# A nanobody against a bacterial cytoplasmic protein

An aspartate on one strand of our target, a bacterial cytoplasmic protein, met all three binding loops of the starting nanobody, so it is a good place to get our bearings. Every structure and outcome here was computed, and none was measured.

The target sequence: MVVGVMELHFALIDNDSLKQKRSVVKRIVHRCRNNFNVSVAEVEDQDFTDRATIGVVAVGNDARYIGGLLDKLEGFVDRLALAELLDAPKTIERY

The starting nanobody: QVQLVESGGGLVQPGGSLRLSCAASGSGFRLSSAGWYRQAPGKQRELVAHIASNGRTNYADSVKGRFTISRDNAKNTVYLQMNSLKPEDTAVYYCNEGYMTARDGREVVIPSDRSWGQGTQVTVSS

Predicted complex (target, then binder):
Amino acid sequence: MVVGVMELHFALIDNDSLKQKRSVVKRIVHRCRNNFNVSVAEVEDQDFTDRATIGVVAVGNDARYIGGLLDKLEGFVDRLALAELLDAPKTIERY
Amino acid sequence: QVQLVESGGGLVQPGGSLRLSCAASGSGFRLSSAGWYRQAPGKQRELVAHIASNGRTNYADSVKGRFTISRDNAKNTVYLQMNSLKPEDTAVYYCNEGYMTARDGREVVIPSDRSWGQGTQVTVSS
Repeated sequence: MVVGVMELHFALIDNDSLKQKRSVVKRIVHRCRNNFNVSVAEVEDQDFTDRATIGVVAVGNDARYIGGLLDKLEGFVDRLALAELLDAPKTIERY
Repeated sequence: QVQLVESGGGLVQPGGSLRLSCAASGSGFRLSSAGWYRQAPGKQRELVAHIASNGRTNYADSVKGRFTISRDNAKNTVYLQMNSLKPEDTAVYYCNEGYMTARDGREVVIPSDRSWGQGTQVTVSS
């Protein structure tokens, strides 16, 4: 069993509204769930207006496939440009 | 657990070059965001260079134009090419699975506490 974990680190430049940040985060999460077979949620920085951390988990049987899936998801959210993606560290482990 | 192993350090004369390597071990592990840090005796560890998941790089001002960070995904390895070395570059060099984020309107690199290796010594001396 292979588990892939990714953290998406976003900046929301010049945003000062938590309501607006939550709206952006919900849109990103919704788009990820609808396009990829993953578990996804905001996992840190909930009380900050200018940044967001979204966690992604995928399960499968092949590390190359899971790595490729997470790479495609990273590229997808980067192209959405709903917020600026700064980094997306990944961990892939076999169980 | 992931282990990071640094290599490529050594003794070199001023103006010389070295290439450091950082290899990750572990079943299915993959370096996607990584940085090089250095620590001289009696000083705090400092960021030297970072490569983000999308390949974007960031450098400390003291090494810009002299050092180049790169990643080889096929080998699961991150490199630091160090040219025009100076005595002040003498330190133990560490790689780390760090990541870029925002803090107080600035972009910063956050190191991971769980992925420090033993480091590799770089000594620049006549």

Numbering runs sequentially along each chain, with no antibody scheme, which makes that aspartate Asp87. It formed hydrogen bonds with the binder's Ser33 in CDR1, His50 and Ser53 in CDR2, and the backbone of Met100 in CDR3. All mutations were in the binder, and they came in groups, so any account of a single mutation's role is an inference.

Mutant 1 had serine in place of Gly28 in CDR1, and alanine in place of both Ser53 and Arg56 in CDR2. Relative to the starting design, it was predicted to bind far worse, and no reliable complex emerged. Ser53 had hydrogen-bonded to the target's Glu74, Asp87 and Ala88, so losing its hydroxyl was a plausible cause.

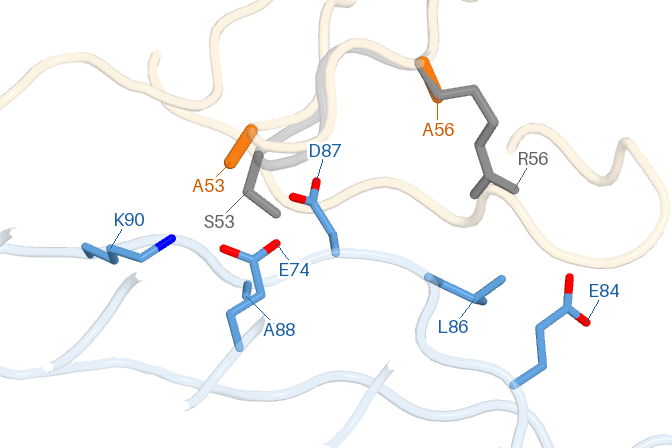
Alanine in place of Ser53 and Arg56, overlaid on the earlier pose, with old side chains gray, new ones orange, and target residues including Glu74, Glu84 and Asp87 blue. Each close-up shows one of several predicted models, with close polar atoms joined by dashes; only those that persist from model to model count as bonds in the text.

Mutant 2 had isoleucine in place of Gly28, tyrosine in place of Phe29 and phenylalanine in place of Ala102. Per the model, binding moved upward from the start. Where glycine had only grazed the target's Ile92, isoleucine lay against its Ala63, Ile92, Glu93 and Arg94. Tyr29 packed against that same Ile92, replacing a backbone hydrogen bond. In CDR3, Phe102 reached beyond the target's Ala11 to Ile13, Asp50 and Leu86. Larger nonpolar side chains probably helped by burying more surface, and this became the best design so far.

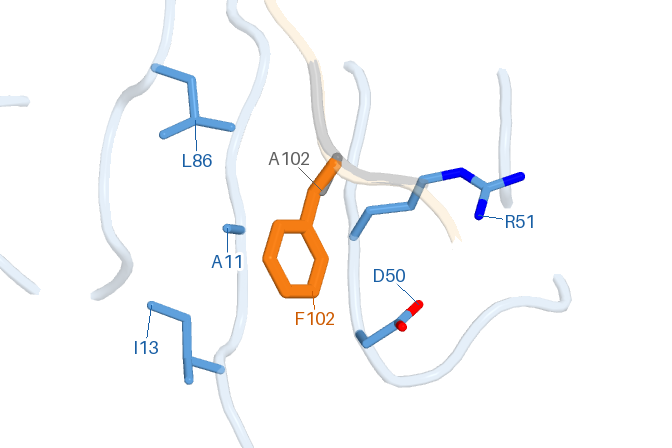
Phenylalanine in place of Ala102, with the target's Ala11, Ile13, Asp50 and Leu86.

Mutant 3 added proline in place of Ser32, leucine in place of Tyr99 and valine in place of Arg103. All told, it was predicted to bind much more weakly than mutant 2. Proline, which cannot donate a hydrogen bond, lost serine's link to the backbone of target Lys90, and the binder's Ile28 lost much of its packing. Leu99 kept tyrosine's partners, while Val103 hardly reached the target's Arg51.

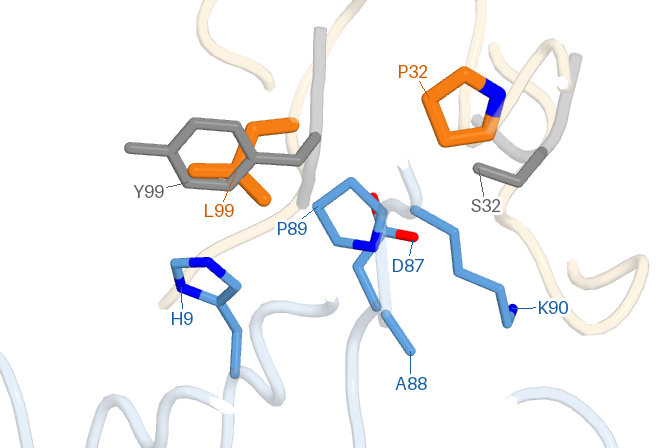
Leucine in place of Tyr99 and proline in place of Ser32, with the target's His9, Pro89 and Lys90.

Mutant 4 changed CDR1, with arginine in place of Tyr29, asparagine in place of Arg30 and lysine in place of Ser33. Once these were introduced, the modelled nanobody became a far weaker binder, with no trustworthy placement. Asparagine could not reproduce Arg30's salt bridge to target Asp71, and lysine may have been too long for serine's spot beside target Asp87 and Pro89.

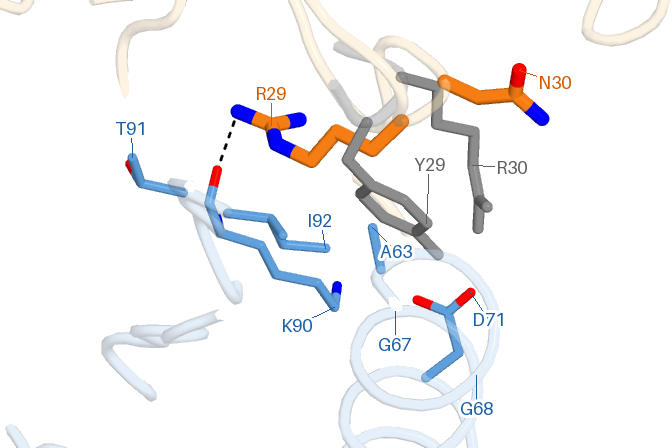
Arginine in place of Tyr29 and asparagine in place of Arg30, with the target's Asp71, Lys90 and Ile92.

Mutant 5 had histidine in place of Asn54, asparagine in place of Arg56 and valine in place of Met100. Relative to the best design so far, it was expected to bind about the same. Arg56's salt bridge to target Glu84 disappeared, and His54 stayed peripheral. Valine preserved the packing against target Leu86 and Asp87 and the backbone hydrogen bond, suggesting that methionine's length was dispensable. Mutant 2 remained the parent.

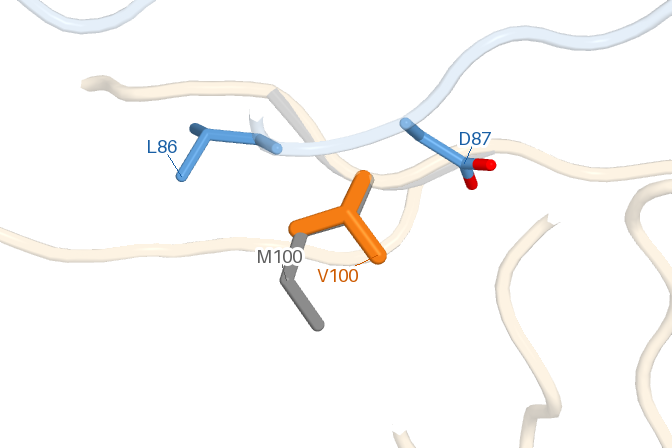
Valine in place of Met100, with the target's Leu86 and Asp87.

Mutant 6 had aspartate in place of Ser32, tyrosine in place of Ala52 and valine in place of Thr101. Computed binding moved sharply downward from mutant 2, leaving no dependable complex to inspect. Aspartate would not donate serine's hydrogen bond to the backbone of target Lys90, and tyrosine may have crowded the target's Leu86 and Asp87, which alanine had merely brushed.

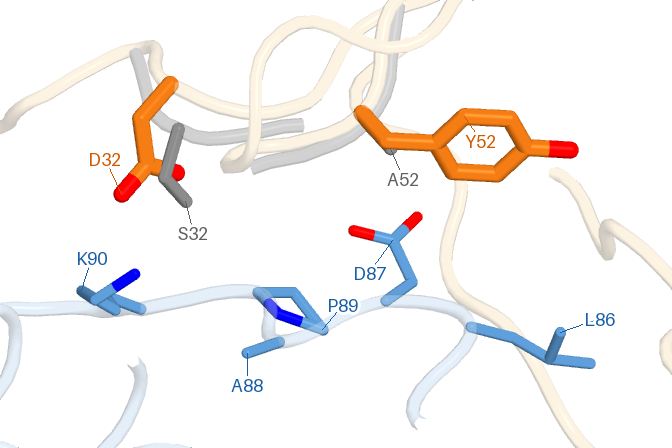
Aspartate in place of Ser32 and tyrosine in place of Ala52, overlaid on the earlier pose near target Leu86, Asp87 and Lys90.

Mutant 7 changed CDR3, with serine in place of Gly98, tyrosine in place of Glu107 and serine in place of Asp113. All told, it was predicted to bind more strongly than mutant 2. Glu107 had held a negative charge near the target's Glu84. Tyrosine instead hydrogen-bonded to that glutamate and rested against both it and target Leu86. Neither serine gained a contact, so exchanging repulsion for a hydrogen bond seemed the likeliest explanation. All three mutations were carried forward in the new best design so far.

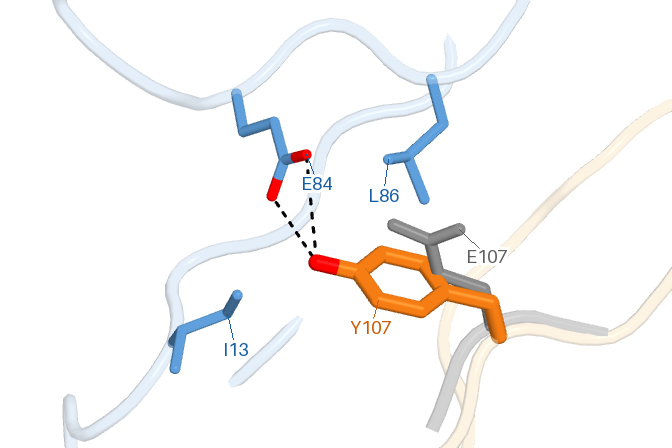
Tyrosine in place of Glu107, with the target's Ile13, Glu84 and Leu86.

Mutant 8 had serine in place of Ile28, aspartate in place of Tyr99 and serine in place of Thr101. With these introduced, the modelled nanobody became a much weaker binder than mutant 7. Ser28 only skimmed the target's Ile92, Glu93 and Arg94. Asp99 gained a hydrogen bond to target His9 but sat near Glu7 of the target, so repulsion may have compounded the lost packing.

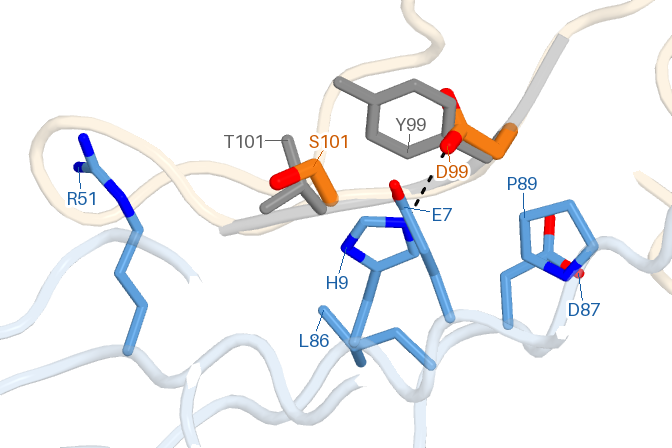
Aspartate in place of Tyr99 and serine in place of Thr101, with the target's Glu7, His9 and Leu86.

Mutant 9 had asparagine in place of Arg56, and arginine in place of both Met100 and Tyr107. Relative to the best design so far, it was predicted to bind far worse, and its position on the target was uncertain. All the original residues had contacted target Leu86. Despite the acids nearby, charged arginines were probably poor partners for that leucine.

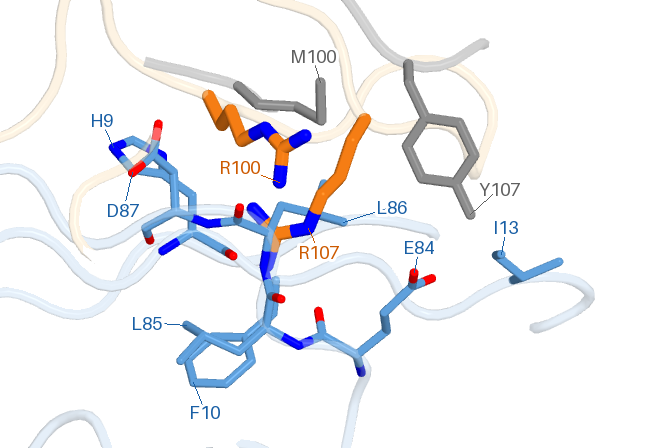
Arginine in place of Tyr107 and Met100, overlaid on the earlier pose near target Glu84, Leu86 and Asp87.

Mutant 10 had isoleucine in place of Tyr29, glycine in place of Ser32 and threonine in place of Ser33. Per the model, binding moved downward from mutant 7. In that parent, Tyr29 had lain against the target's Gly67 and Ile92 and hydrogen-bonded to its Asp71. Neither Ile29 nor Gly32 held a lasting contact, and Thr33 still touched target Pro89 but lost the bond to Asp87. CDR1 had apparently shed useful polar anchors.

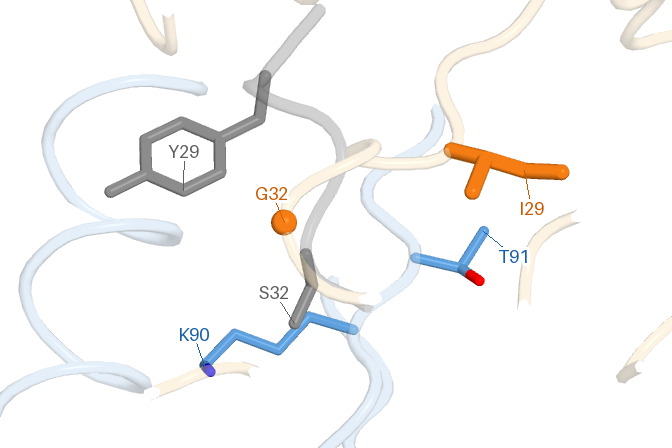
Isoleucine in place of Tyr29 and glycine in place of Ser32, with the earlier binder overlaid on the new pose near target Lys90 and Thr91.

Mutant 11 had valine in place of Ile28, phenylalanine in place of Tyr29 and proline in place of Ser53. Overall, it was expected to bind far more weakly than the best design so far. Proline, lacking both a hydroxyl and a backbone amide hydrogen, lost the bonds to target Glu74, Asp87 and Ala88. The shorter Val28 made only glancing contacts, and Phe29 had no hydroxyl for target Asp71.

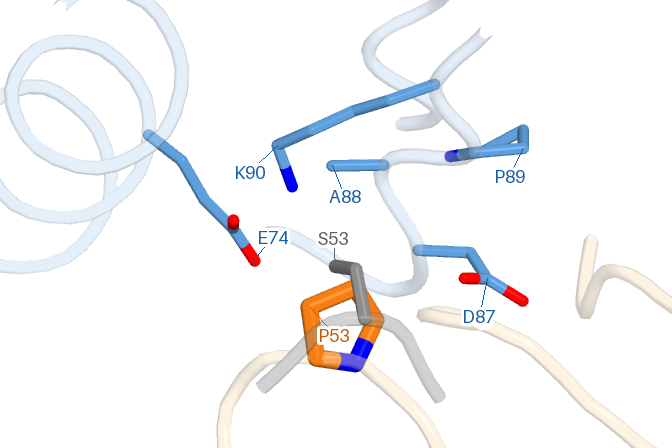
Proline in place of Ser53, with the target's Glu74, Asp87 and Ala88.

Mutant 12 had tryptophan in place of Ile28, phenylalanine in place of Ser32 and valine in place of Tyr99. Once these were in, the nanobody became a weaker predicted binder than mutant 7. Tryptophan, though larger, lost the target's Ala63 and Arg94, suggesting that shape mattered as well as size. Phe32 gave up the bond to target Lys90, while Val99 retained tyrosine's neighbours.

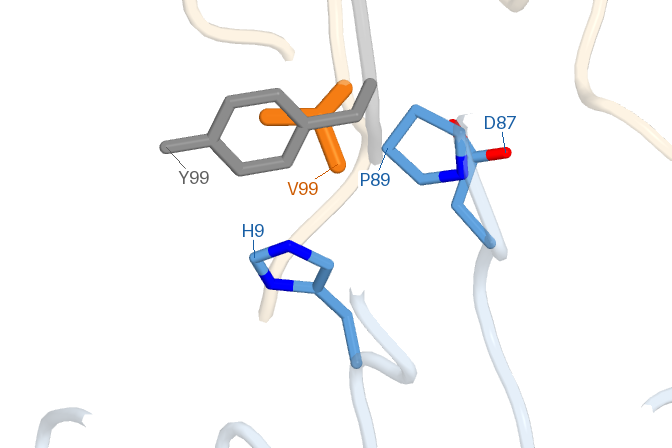
Valine in place of Tyr99, with the target's His9, Asp87 and Pro89.

Mutant 13 had threonine in place of Ser53, leucine in place of Thr101 and tyrosine in place of Phe102. Relative to the best design so far, it was predicted to bind far worse. Yet Thr53 kept serine's hydrogen bonds and added another to target Asp87, Leu101 settled against target His9, and Tyr102 kept phenylalanine's partners. The contacts did not explain this result.

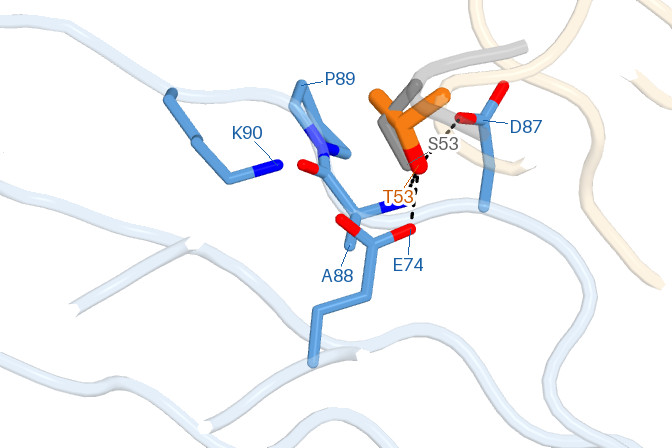
Threonine in place of Ser53, with the target's Glu74, Asp87 and Ala88.

Mutant 14 had tyrosine in place of Ser32, alanine in place of Ser33 and tyrosine in place of His50. Modelled binding moved steeply downward from mutant 7. Tyr50 still hydrogen-bonded to target Asp87, but the serines' bonds to target Lys90 and Asp87 vanished. So did the salt bridge from binder Arg30 to target Asp71, hinting at a wider disturbance of CDR1.

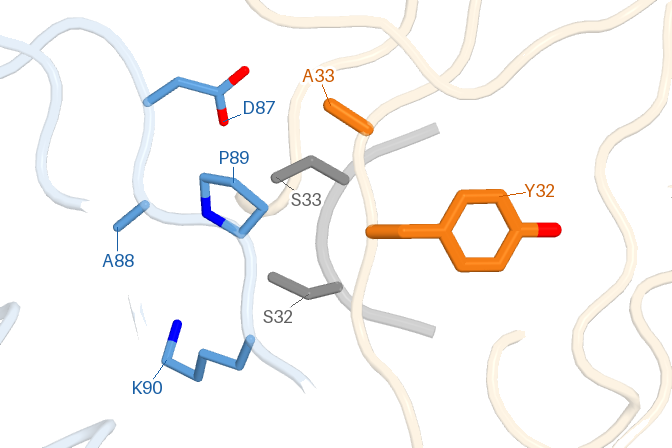
Tyrosine in place of Ser32 and alanine in place of Ser33, with the target's Asp87, Pro89 and Lys90.

Mutant 15 had proline in place of Ala52, asparagine in place of Met100 and aspartate in place of Thr101. All told, it was computed to bind more weakly than the best design so far. Asn100 preserved methionine's contacts. However, Asp101 brought its negative charge near target Asp45, and the binder's His50 lost its bond to target Asp87, perhaps because the nearby proline reshaped CDR2.

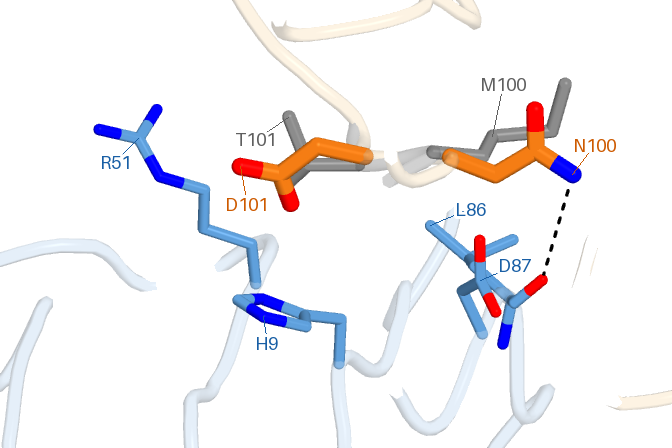
Asparagine in place of Met100 and aspartate in place of Thr101, with the target's His9, Arg51, Leu86 and Asp87.

Mutant 16 had glycine in place of Ile28, aspartate in place of Gly105 and isoleucine in place of Tyr107. With these introduced, the modelled nanobody became a weaker binder than mutant 7. Glycine surrendered the packing around target Ile92, and Asp105 approached the similarly charged target Asp50. Ile107 still covered target Leu86 but could not hydrogen-bond to Glu84. Any of these could have contributed.

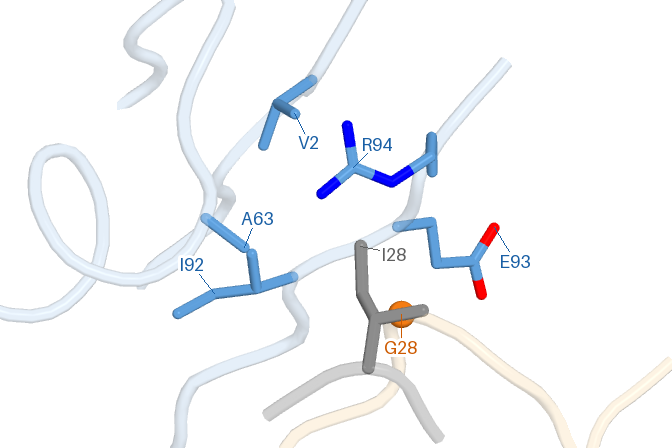
Glycine in place of Ile28, with the target's Ala63, Ile92, Glu93 and Arg94.

Mutant 17 had tryptophan in place of Tyr29, lysine in place of Ser53 and glutamate in place of Arg103. Relative to the best design so far, it was expected to bind far worse. On paper, Lys53 could pair with target Glu74, and Glu103 with target Arg51, but no convincing complex formed. Lysine may simply not have fitted serine's close hydrogen-bond network.

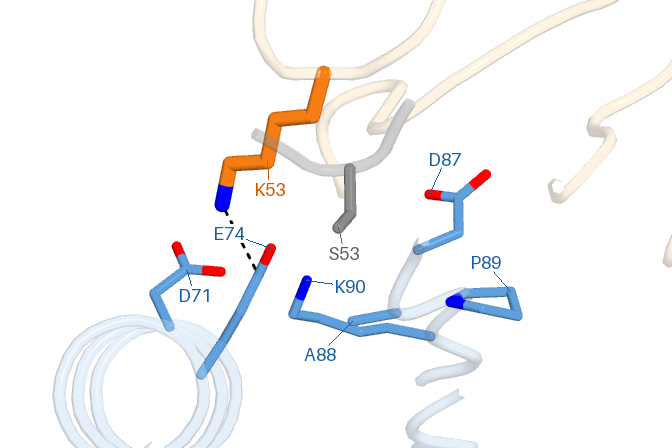
Lysine in place of Ser53, with the target's Glu74, Asp87 and Lys90.

Mutant 18 had threonine in place of Ala52, tyrosine in place of Ser53 and glutamate in place of Asp104. Per the model, binding fell far below that of mutant 7. Thr52 and Glu104 stayed marginal, while Tyr53 lost serine's hydrogen bonds and only grazed target Glu74 and Asp87. The binder's Ser33, His50 and Tyr107 also lost contacts, as though the bulky ring had wedged the surfaces apart.

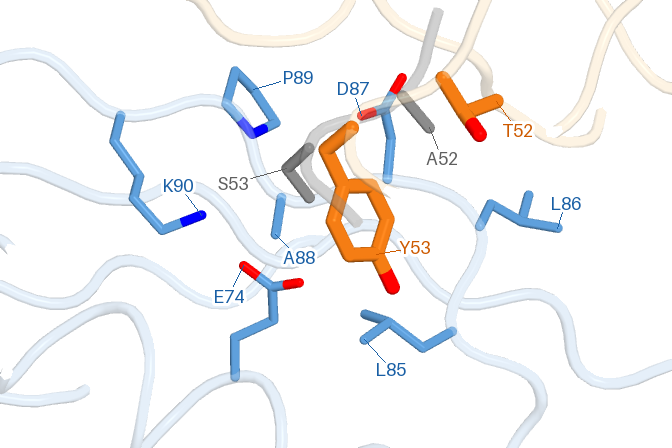
Tyrosine in place of Ser53 and threonine in place of Ala52, with the target's Glu74, Leu86 and Asp87.

Mutant 19 had phenylalanine in place of Tyr29, aspartate in place of Ser53 and serine in place of Thr101. All told, it was predicted to bind much more weakly than the best design so far. Asp53 gained a salt bridge to target Lys90, but faced the target's Glu74 with a like charge where serine had offered a hydrogen bond. That repulsion, along with the lost bond from Tyr29 to target Asp71, probably outweighed the gain.

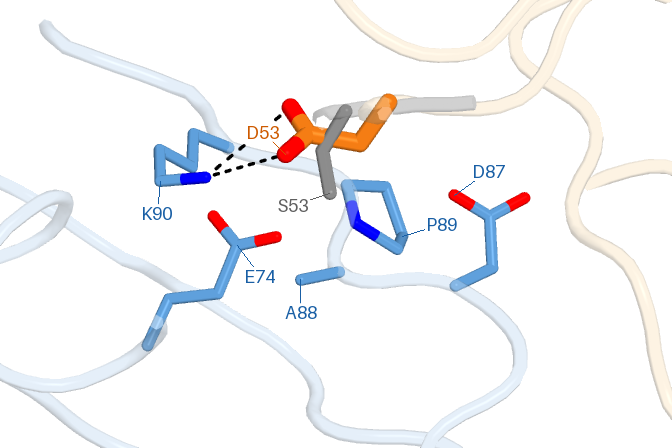
Aspartate in place of Ser53, with the target's Glu74, Asp87 and Lys90.

The best design overall was therefore mutant 7, with a confidently modelled interface and better predicted binding than the start. It combined Ile28, Tyr29 and Phe102 from mutant 2 with Ser98, Tyr107 and Ser113.

Its sequence: QVQLVESGGGLVQPGGSLRLSCAASGSIYRLSSAGWYRQAPGKQRELVAHIASNGRTNYADSVKGRFTISRDNAKNTVYLQMNSLKPEDTAVYYCNESYMTFRDGRYVVIPSSRSWGQGTQVTVSS

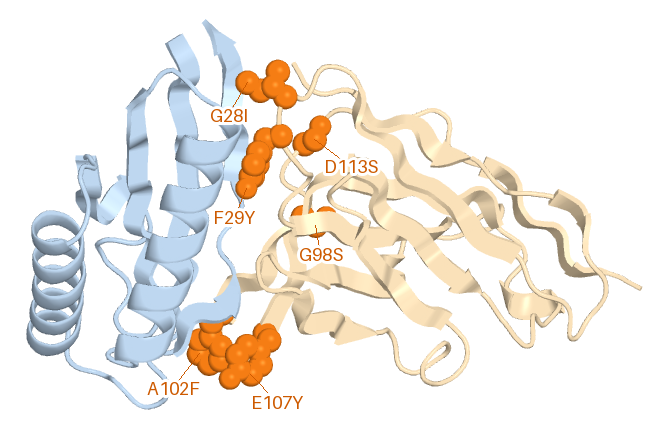
The whole final complex, with the target pale blue, the binder pale orange, and side chains that differ from the start as orange spheres.

So what did this target want? At the centre, the predictions favored compact hydrogen-bonding side chains: the binder's Ser33 and His50 for target Asp87, Ser32 for the backbone of target Lys90, and Ser53 between target Glu74, Asp87 and Ala88. Every mutant that replaced Ser53 fared far worse, even with threonine, although each carried other mutations too.

Around that centre, they favored well-fitted nonpolar and aromatic side chains: Ile28 against target Ile92, Tyr99 against target His9 and Pro89, and Phe102 against target Ala11 and Ile13. Tyrosine appeared to suit binder positions 29 and 107, where the ring could pack while the hydroxyl reached an acid, target Asp71 and Glu84 respectively. The binder's Arg30 supplied a salt bridge to that same Asp71, while positions 54, 56 and 100 seemed to allow some variation.

The predictions argued against bulk or proline in place of the central serines, against shrinking Ile28, and against arginine at binder positions 100 and 107. They also disfavored designs that set an acidic side chain beside the target's Glu7, Asp45, Asp50, Glu74 or Glu84.